The target is a DUF2218 domain-containing protein from Actinopolyspora, possibly represented here by a single domain. Its site is a mostly helical surface that mixes aromatic, aliphatic and charged side chains, bordered by loops. The binder is a 118-residue nanobody, and both chains are numbered sequentially, without an antibody numbering scheme.

Target sequence: MLTSQAEVATERPQRYLAQLCKHFAHKADSEHDEEKGHVEFDVGRCDMHAEDRTLLLRARAEDREGIERVKQVVGTHLERFGARDELAVQWTDAEGS

Starting nanobody: QVQLVESGGGLVQAGGSLRLSCAASRSISSFYFMGWYRQAPGKQRELVADIFSDGFTYYADSVKGRFTIARDNAKNTAYLQMNSLKPEDTAVYYCNAGNIFGKGKSLWGQGTQVTVSS

Folding the sequences together gives this model.
Amino acid sequence: MLTSQAEVATERPQRYLAQLCKHFAHKADSEHDEEKGHVEFDVGRCDMHAEDRTLLLRARAEDREGIERVKQVVGTHLERFGARDELAVQWTDAEGS
Amino acid sequence: QVQLVESGGGLVQAGGSLRLSCAASRSISSFYFMGWYRQAPGKQRELVADIFSDGFTYYADSVKGRFTIARDNAKNTAYLQMNSLKPEDTAVYYCNAGNIFGKGKSLWGQGTQVTVSS
């Protein structure tokens, strides 16, 4: 299992968490509340936690192609949703990834 | 079976433009993502641009403002317009397409050479 994390600085972590989960809900298993959520793709999964001024993202997949695809899909959509807030998603892969 | 075939590569002088095409043997609307990677000799393959079925796009920092990716569902083709080309853009460009909401691995084209001379 490969993993990667991103800490996204934002004053609206709960809003973006909900927006990400809602965007994918019609095509994927996705659930959320005010503080946490997830999106389950067939190629992997992204878990999300809203913290003080931070949205945490944790991507997981069984292989390199899957983890890179989860990172790319989630990161691109979040940056586009948050373009006015200049959101930047920088992934940190787990050691040995 | 779906196949991806790239075309449009070639030799061009710095500052010039090329348009790459990726033709799919069936409707490209069935793919969630389509995109291009590139690989120069001795280097790792890198993502250049992606387009998703919801219309969102991604560009690597090195090509932002110069490259544009698009899909044409009627022609089952994706395009990469490459403007203001630099010698650093020299590489084999590979089309990649697939889905993340269904089963199966992504598909790769055979590659098309782009050479940018100074």

Initially, the nanobody's CDR1 meets target R69, V73 and H77, and its framework meets R69 and Q72. CDR2 reaches H23 and the helical stretch from R69 to F81, while CDR3 spans F24, K27, A28, F41 to V43, E65, R69 and V73.

All structures and binding changes are predictions from a computational model, not measurements. Each candidate carries replacements in the nanobody and is compared with the incumbent, the best design so far.

## Candidate 1: T57R/F101K

By the model, T57R/F101K is much less likely to bind than the starting design, and no reliable complex emerges. Binder T57 only grazes the target, but F101 lies against target F24, K27, A28 and F41. Lysine would put charge in this largely nonpolar patch, beside another lysine, which may explain the loss.

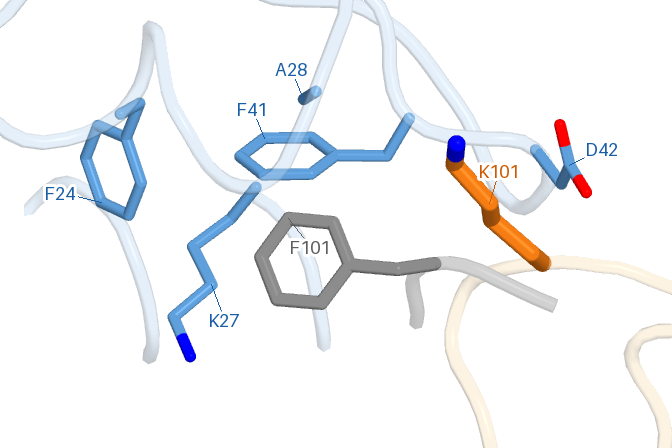
F101K with target F24, K27, A28, F41 and D42, showing the old side chain in gray, the new in orange and the target in blue. These views use one predicted model apiece and draw its polar contacts as dashes; the text goes by what most predictions agree on, which may be fewer bonds.

## Candidate 2: Y58R/N99S

Y58R/N99S makes predicted binding far less likely and leaves the pose uncertain. Binder Y58 merely brushes target Q72 and T76, as N99 does target V43. Such light contacts do not explain the outcome.

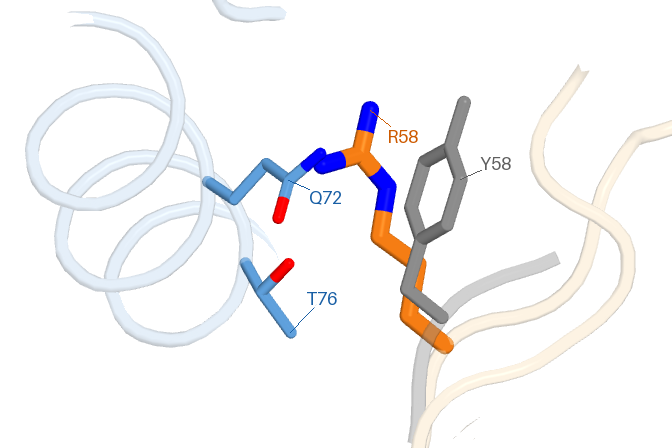
Y58R with target Q72 and T76.

## Candidate 3: F56H/K103H

The model finds F56H/K103H much less likely to bind and cannot place it confidently. Binder F56 rests on target H77, R80 and F81, whereas K103 hardly meets target D42. Histidine may be too polar at 56, though the loss of positive charge near D42 could also matter.

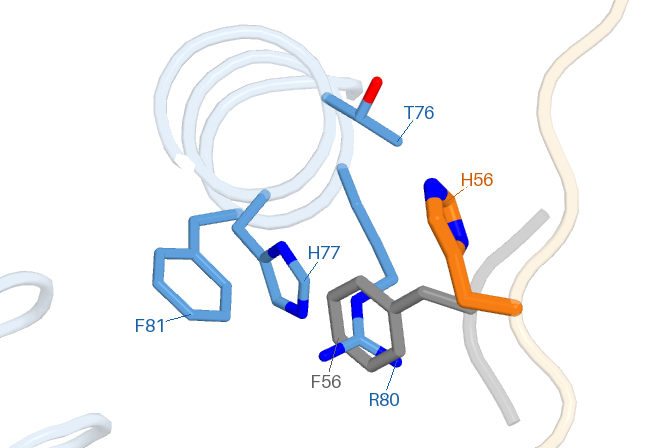
F56H with target T76, H77, R80 and F81.

## Candidate 4: F101Y/G102Y

F101Y/G102Y is more likely to bind, by the model, and becomes the incumbent. Binder Y101 retains target K27, A28 and F41 but loses F24. Position 102 gives up its backbone hydrogen bond to target D42, and binder K103 now packs against that residue. A rearranged CDR3 may be responsible, but neither replacement can be credited alone.

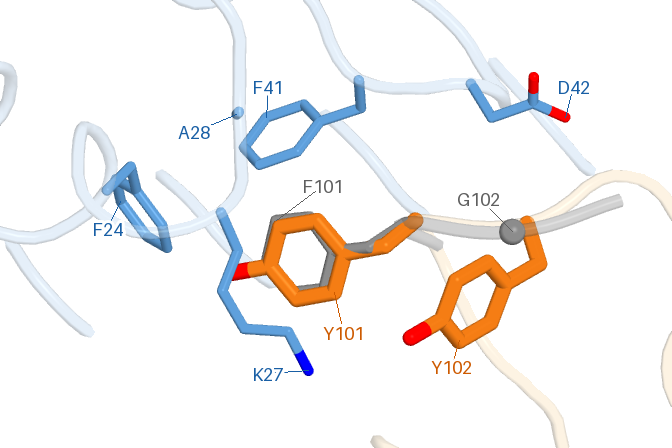
F101Y/G102Y with target F24, K27, A28, F41 and D42.

## Candidate 5: F33R/D54Y

With F33R/D54Y, modelled binding becomes far less likely, and no dependable pose remains. Binder F33 lies against target R69, which an arginine could repel. Binder D54 hydrogen-bonds to target H23 and H77, an arrangement that bulky tyrosine probably cannot reproduce.

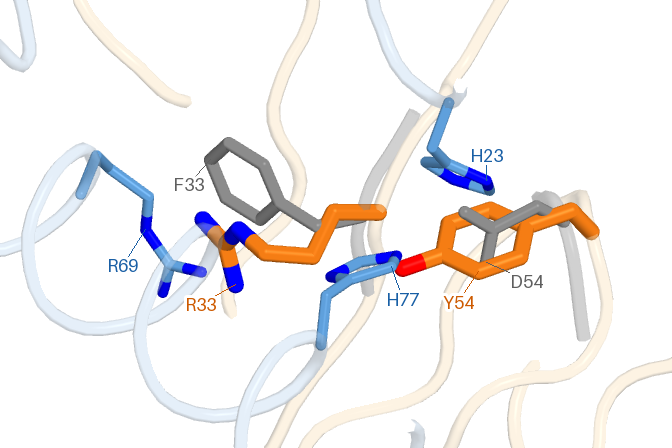
F33R/D54Y, laid onto the incumbent's pose, with target H23, R69 and H77.

## Candidate 6: F52L/I100R

F52L/I100R is predicted to be much less likely to bind, with its placement unresolved. Binder F52 covers target V73, T76 and H77, while I100 nestles among target F41, V43, R69 and V73. Leucine offers less surface and arginine brings charge, so both hydrophobic contacts may suffer.

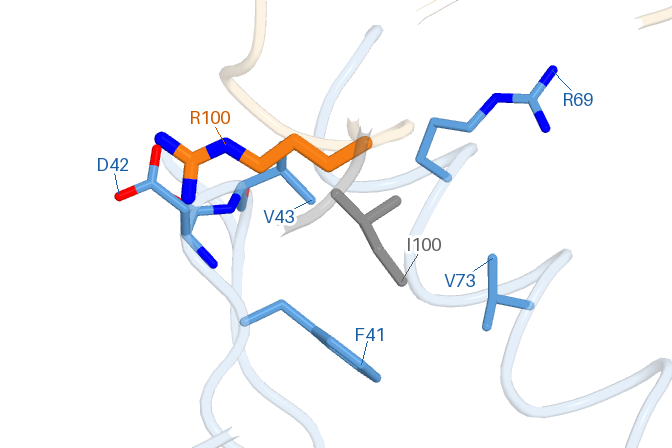
I100R, laid onto the incumbent's pose, with target F41, D42, V43, R69 and V73.

## Candidate 7: F33K/I100L

F33K/I100L also sharply lowers the computed likelihood of binding and yields no trustworthy complex. Lysine again puts positive charge near target R69. Leucine keeps binder position 100 hydrophobic, but its different branching may fit poorly between target F41 and V73.

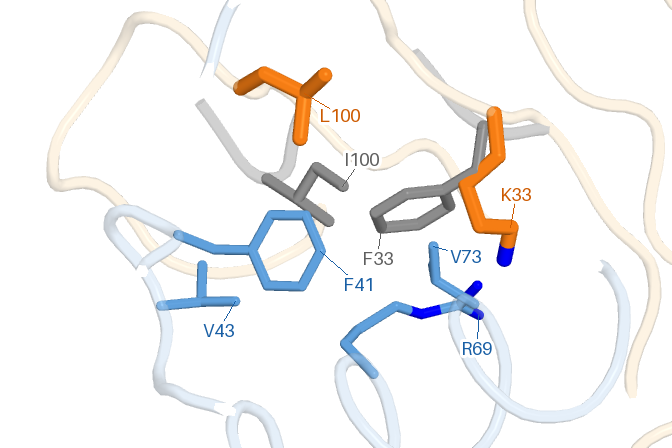
F33K/I100L, laid onto the incumbent's pose, with target F41, V43, R69 and V73.

## Candidate 8: S53Q/F56M

The model rates S53Q/F56M more likely to bind, so both replacements join the incumbent. Binder Q53 just reaches target K27, where serine had no stable contact. M56 preserves the packing on target H77, R80 and F81, suggesting that a flexible nonpolar chain can substitute for the ring.

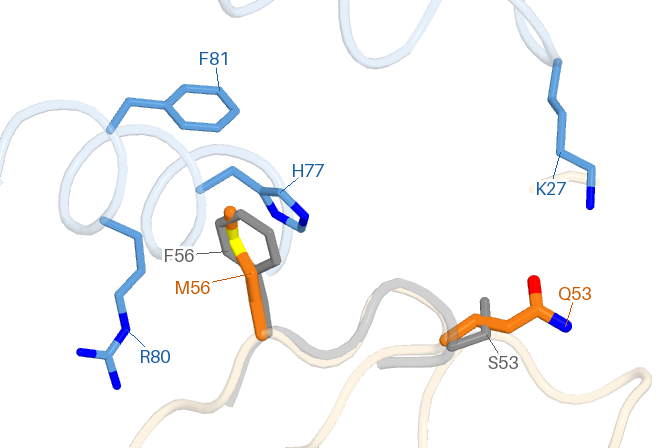
S53Q/F56M with target K27, H77, R80 and F81.

## Candidate 9: Y101N/Y102I

Y101N/Y102I is less likely to bind, by the model. Binder N101 trades packing on target K27, A28 and F41 for a hydrogen bond to the K27 backbone, and I102 takes over K103's backbone bond to target D42. Binder Y32 and Q53 gain contacts with K27, but Y32 loses its bond to target H77 and I100 leaves target V73. The new contacts apparently cannot offset these losses.

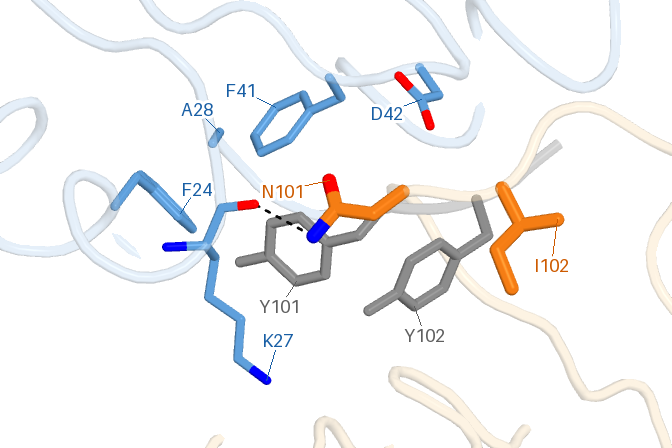
Y101N/Y102I with target F24, K27, A28, F41 and D42.

## Candidate 10: D50N/Y101H

For D50N/Y101H, predicted binding is far less likely. Binder position 50 exchanges its salt bridge with target R69 for a hydrogen bond to target Q72, and H101 only skims target K27 and D42. Binder Y102 gains a backbone bond to D42, but Y37 loses its bond to R69 and D54 its packing on target H77. Either the missing salt bridge or the uncovered nonpolar patch could be costly.

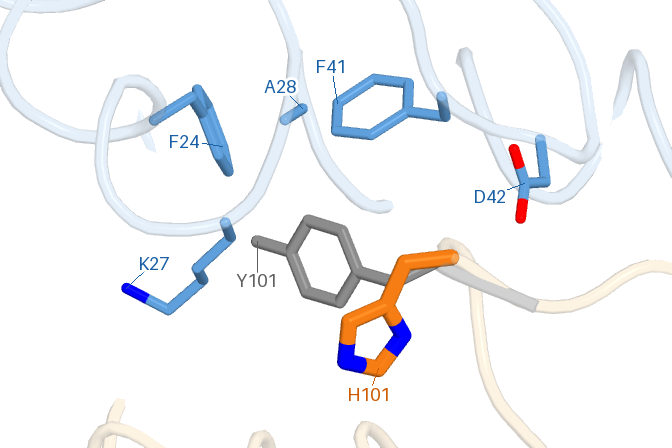
Y101H with target F24, K27, A28, F41 and D42.

## Candidate 11: F52L/D54S

The model judges F52L/D54S much less likely to bind and settles on no clear pose. Binder F52, which now also touches target Q72, again loses its ring. Serine at 54 is uncharged and may be too short to bridge target H23 and H77.

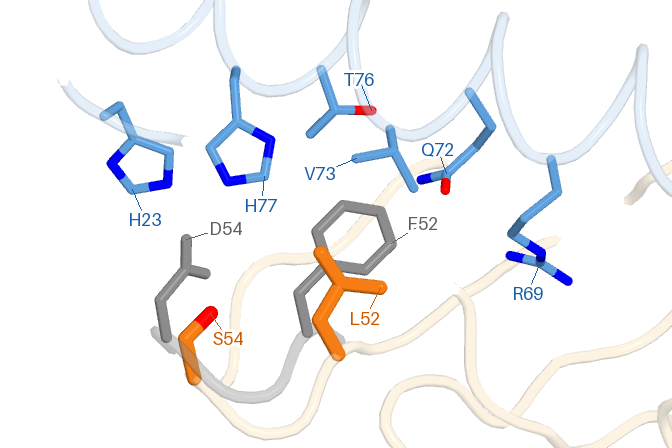
F52L/D54S with target H23, R69, Q72, V73, T76 and H77.

## Candidate 12: F52V/S106A

F52V/S106A greatly reduces the modelled likelihood of binding, leaving the complex ill defined. Valine would cover still less of the target helix than leucine. Binder S106 bonds to target E65 through both backbone and side chain, and alanine lacks the necessary hydroxyl.

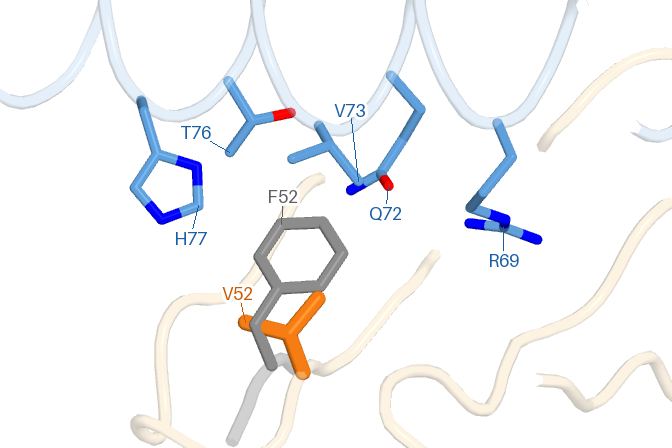
F52V with target R69, Q72, V73, T76 and H77.

## Candidate 13: D50N/Y101F

By the model, D50N/Y101F is more likely to bind, and it becomes the incumbent. Binder F101 regains target F24 while keeping K27, A28 and F41. N50 forgoes the salt bridge with target R69 and, along with binder Y37, hydrogen-bonds to target Q72. Binder Q53 now bonds to K27.

This design differs from candidate 10 only at 101, so phenylalanine is clearly preferred to histidine there, presumably for its nonpolar ring. The salt bridge appears dispensable, although D50N is not shown to help by itself.

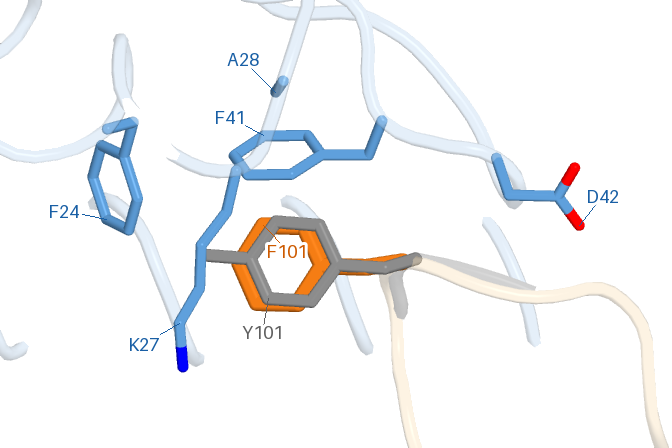
Y101F with target F24, K27, A28, F41 and D42.

## Candidate 14: Y32S/M56L

Y32S/M56L leaves the nanobody far less likely to bind in the prediction. Binder Y32 packs on target V73 and bonds to H77, neither of which serine maintains. L56 shifts from target F81 toward T76, which binder Y58 no longer contacts, while F52 gains target Q72. Both new side chains may lack the required reach.

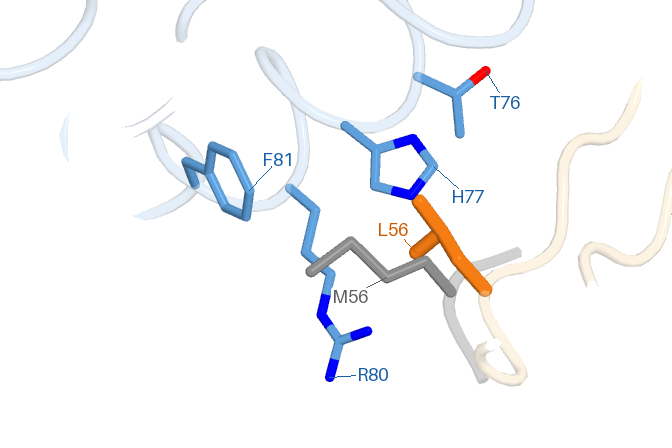
M56L with target T76, H77, R80 and F81.

## Candidate 15: F33W/Y58S

The model considers F33W/Y58S less likely to bind. Binder W33 still lies against target R69, and I100 gains target V70, but S58 scarcely reaches target T76. Binder Y37 and N96 lose their bonds to R69, and Y37 also releases target Q72. The larger ring may disturb this polar network.

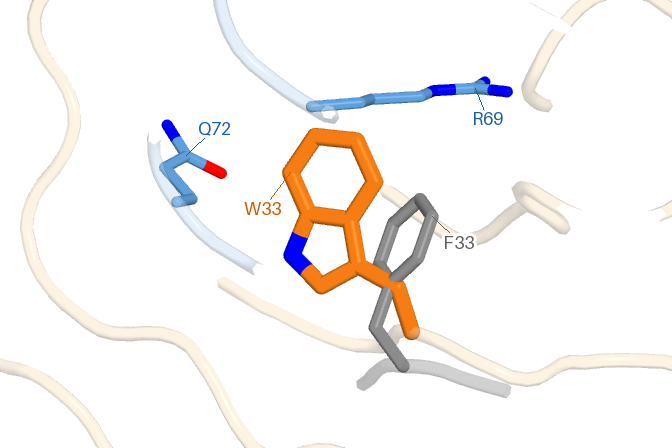
F33W with target R69 and Q72.

## Candidate 16: F52R/T57E

With F52R/T57E, computed binding is much less likely and the pose is unreliable. Binder T57 is peripheral, lightly touching target T76 and R80. Arginine at 52 would replace the ring over target V73, T76 and H77 with a charge, making it the more plausible cause.

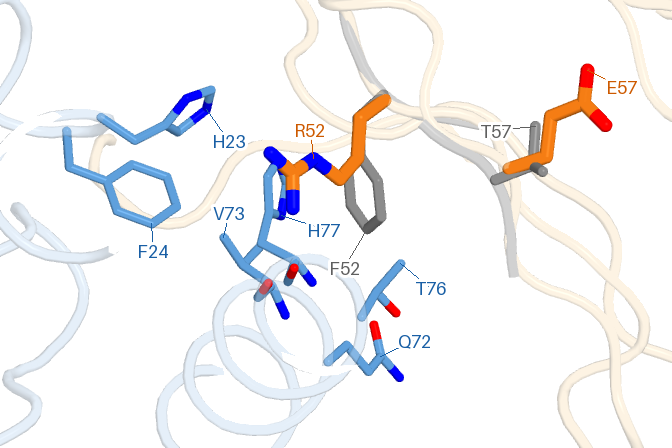
F52R/T57E, laid onto the incumbent's pose, with target H23, F24, Q72, V73, T76 and H77.

## Candidate 17: D54N/N96Y

D54N/N96Y is far less likely to bind, according to the model. Binder N54 keeps the bond to target H77 but not H23. Binder positions 96 and 37 lose their bonds to target R69, while M56 leaves target F81 and Y58 leaves T76. New contacts from binder N99's backbone to R69 and from I100 to target V70 seem insufficient compensation.

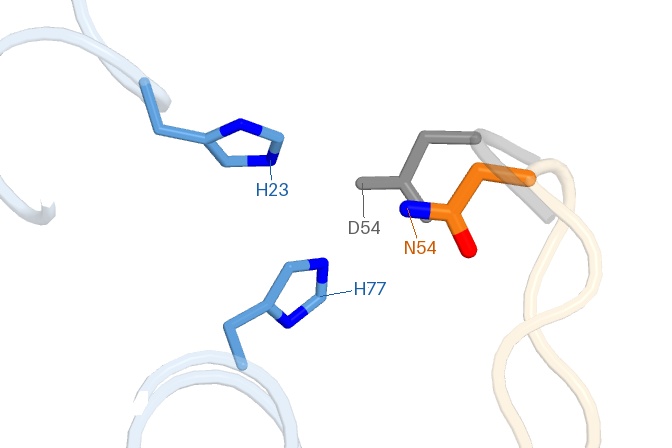
D54N with target H23 and H77.

## The resulting design

Candidate 13 is the best overall, carrying D50N/S53Q/F56M/G102Y relative to the start. It is predicted to be far more likely to bind than the starting nanobody, and its interface is modelled with confidence.

Final nanobody: QVQLVESGGGLVQAGGSLRLSCAASRSISSFYFMGWYRQAPGKQRELVANIFQDGMTYYADSVKGRFTIARDNAKNTAYLQMNSLKPEDTAVYYCNAGNIFYKGKSLWGQGTQVTVSS

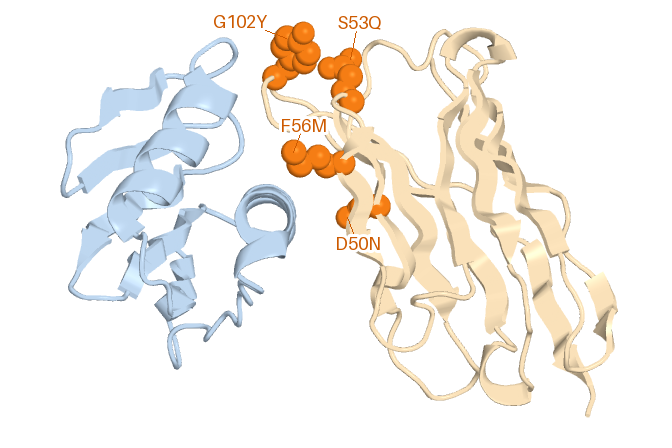
The whole final complex, with the target in pale blue, the binder in pale orange and side chains that differ from the start as orange spheres.

## What the predictions favor

Because replacements come in pairs, most preferences are inferences. The predictions favor hydrophobic contacts from binder F52 over target V73, T76 and H77, from I100 among target F41, V43, R69 and V73, and from F101 against target F24, K27, A28 and F41. Tyrosine is also tolerated at 101. Methionine or phenylalanine suits position 56, against target H77, R80 and F81.

Around these, the model favors binder D54 bridging target H23 and H77, Y32 reaching V73 and H77, and S106 bonding to E65. Target R69 is best met by binder F33 with hydrogen bonds from Y37 and N96, and target D42 by the CDR3 backbone. Binder N50 and Q53 supply neutral polar partners for target Q72 and K27.

The predictions argue against positive charge at binder positions 33, 52, 100 and 101, smaller side chains at 32 and 52, histidine or asparagine at 101, and replacing D54 or Y58.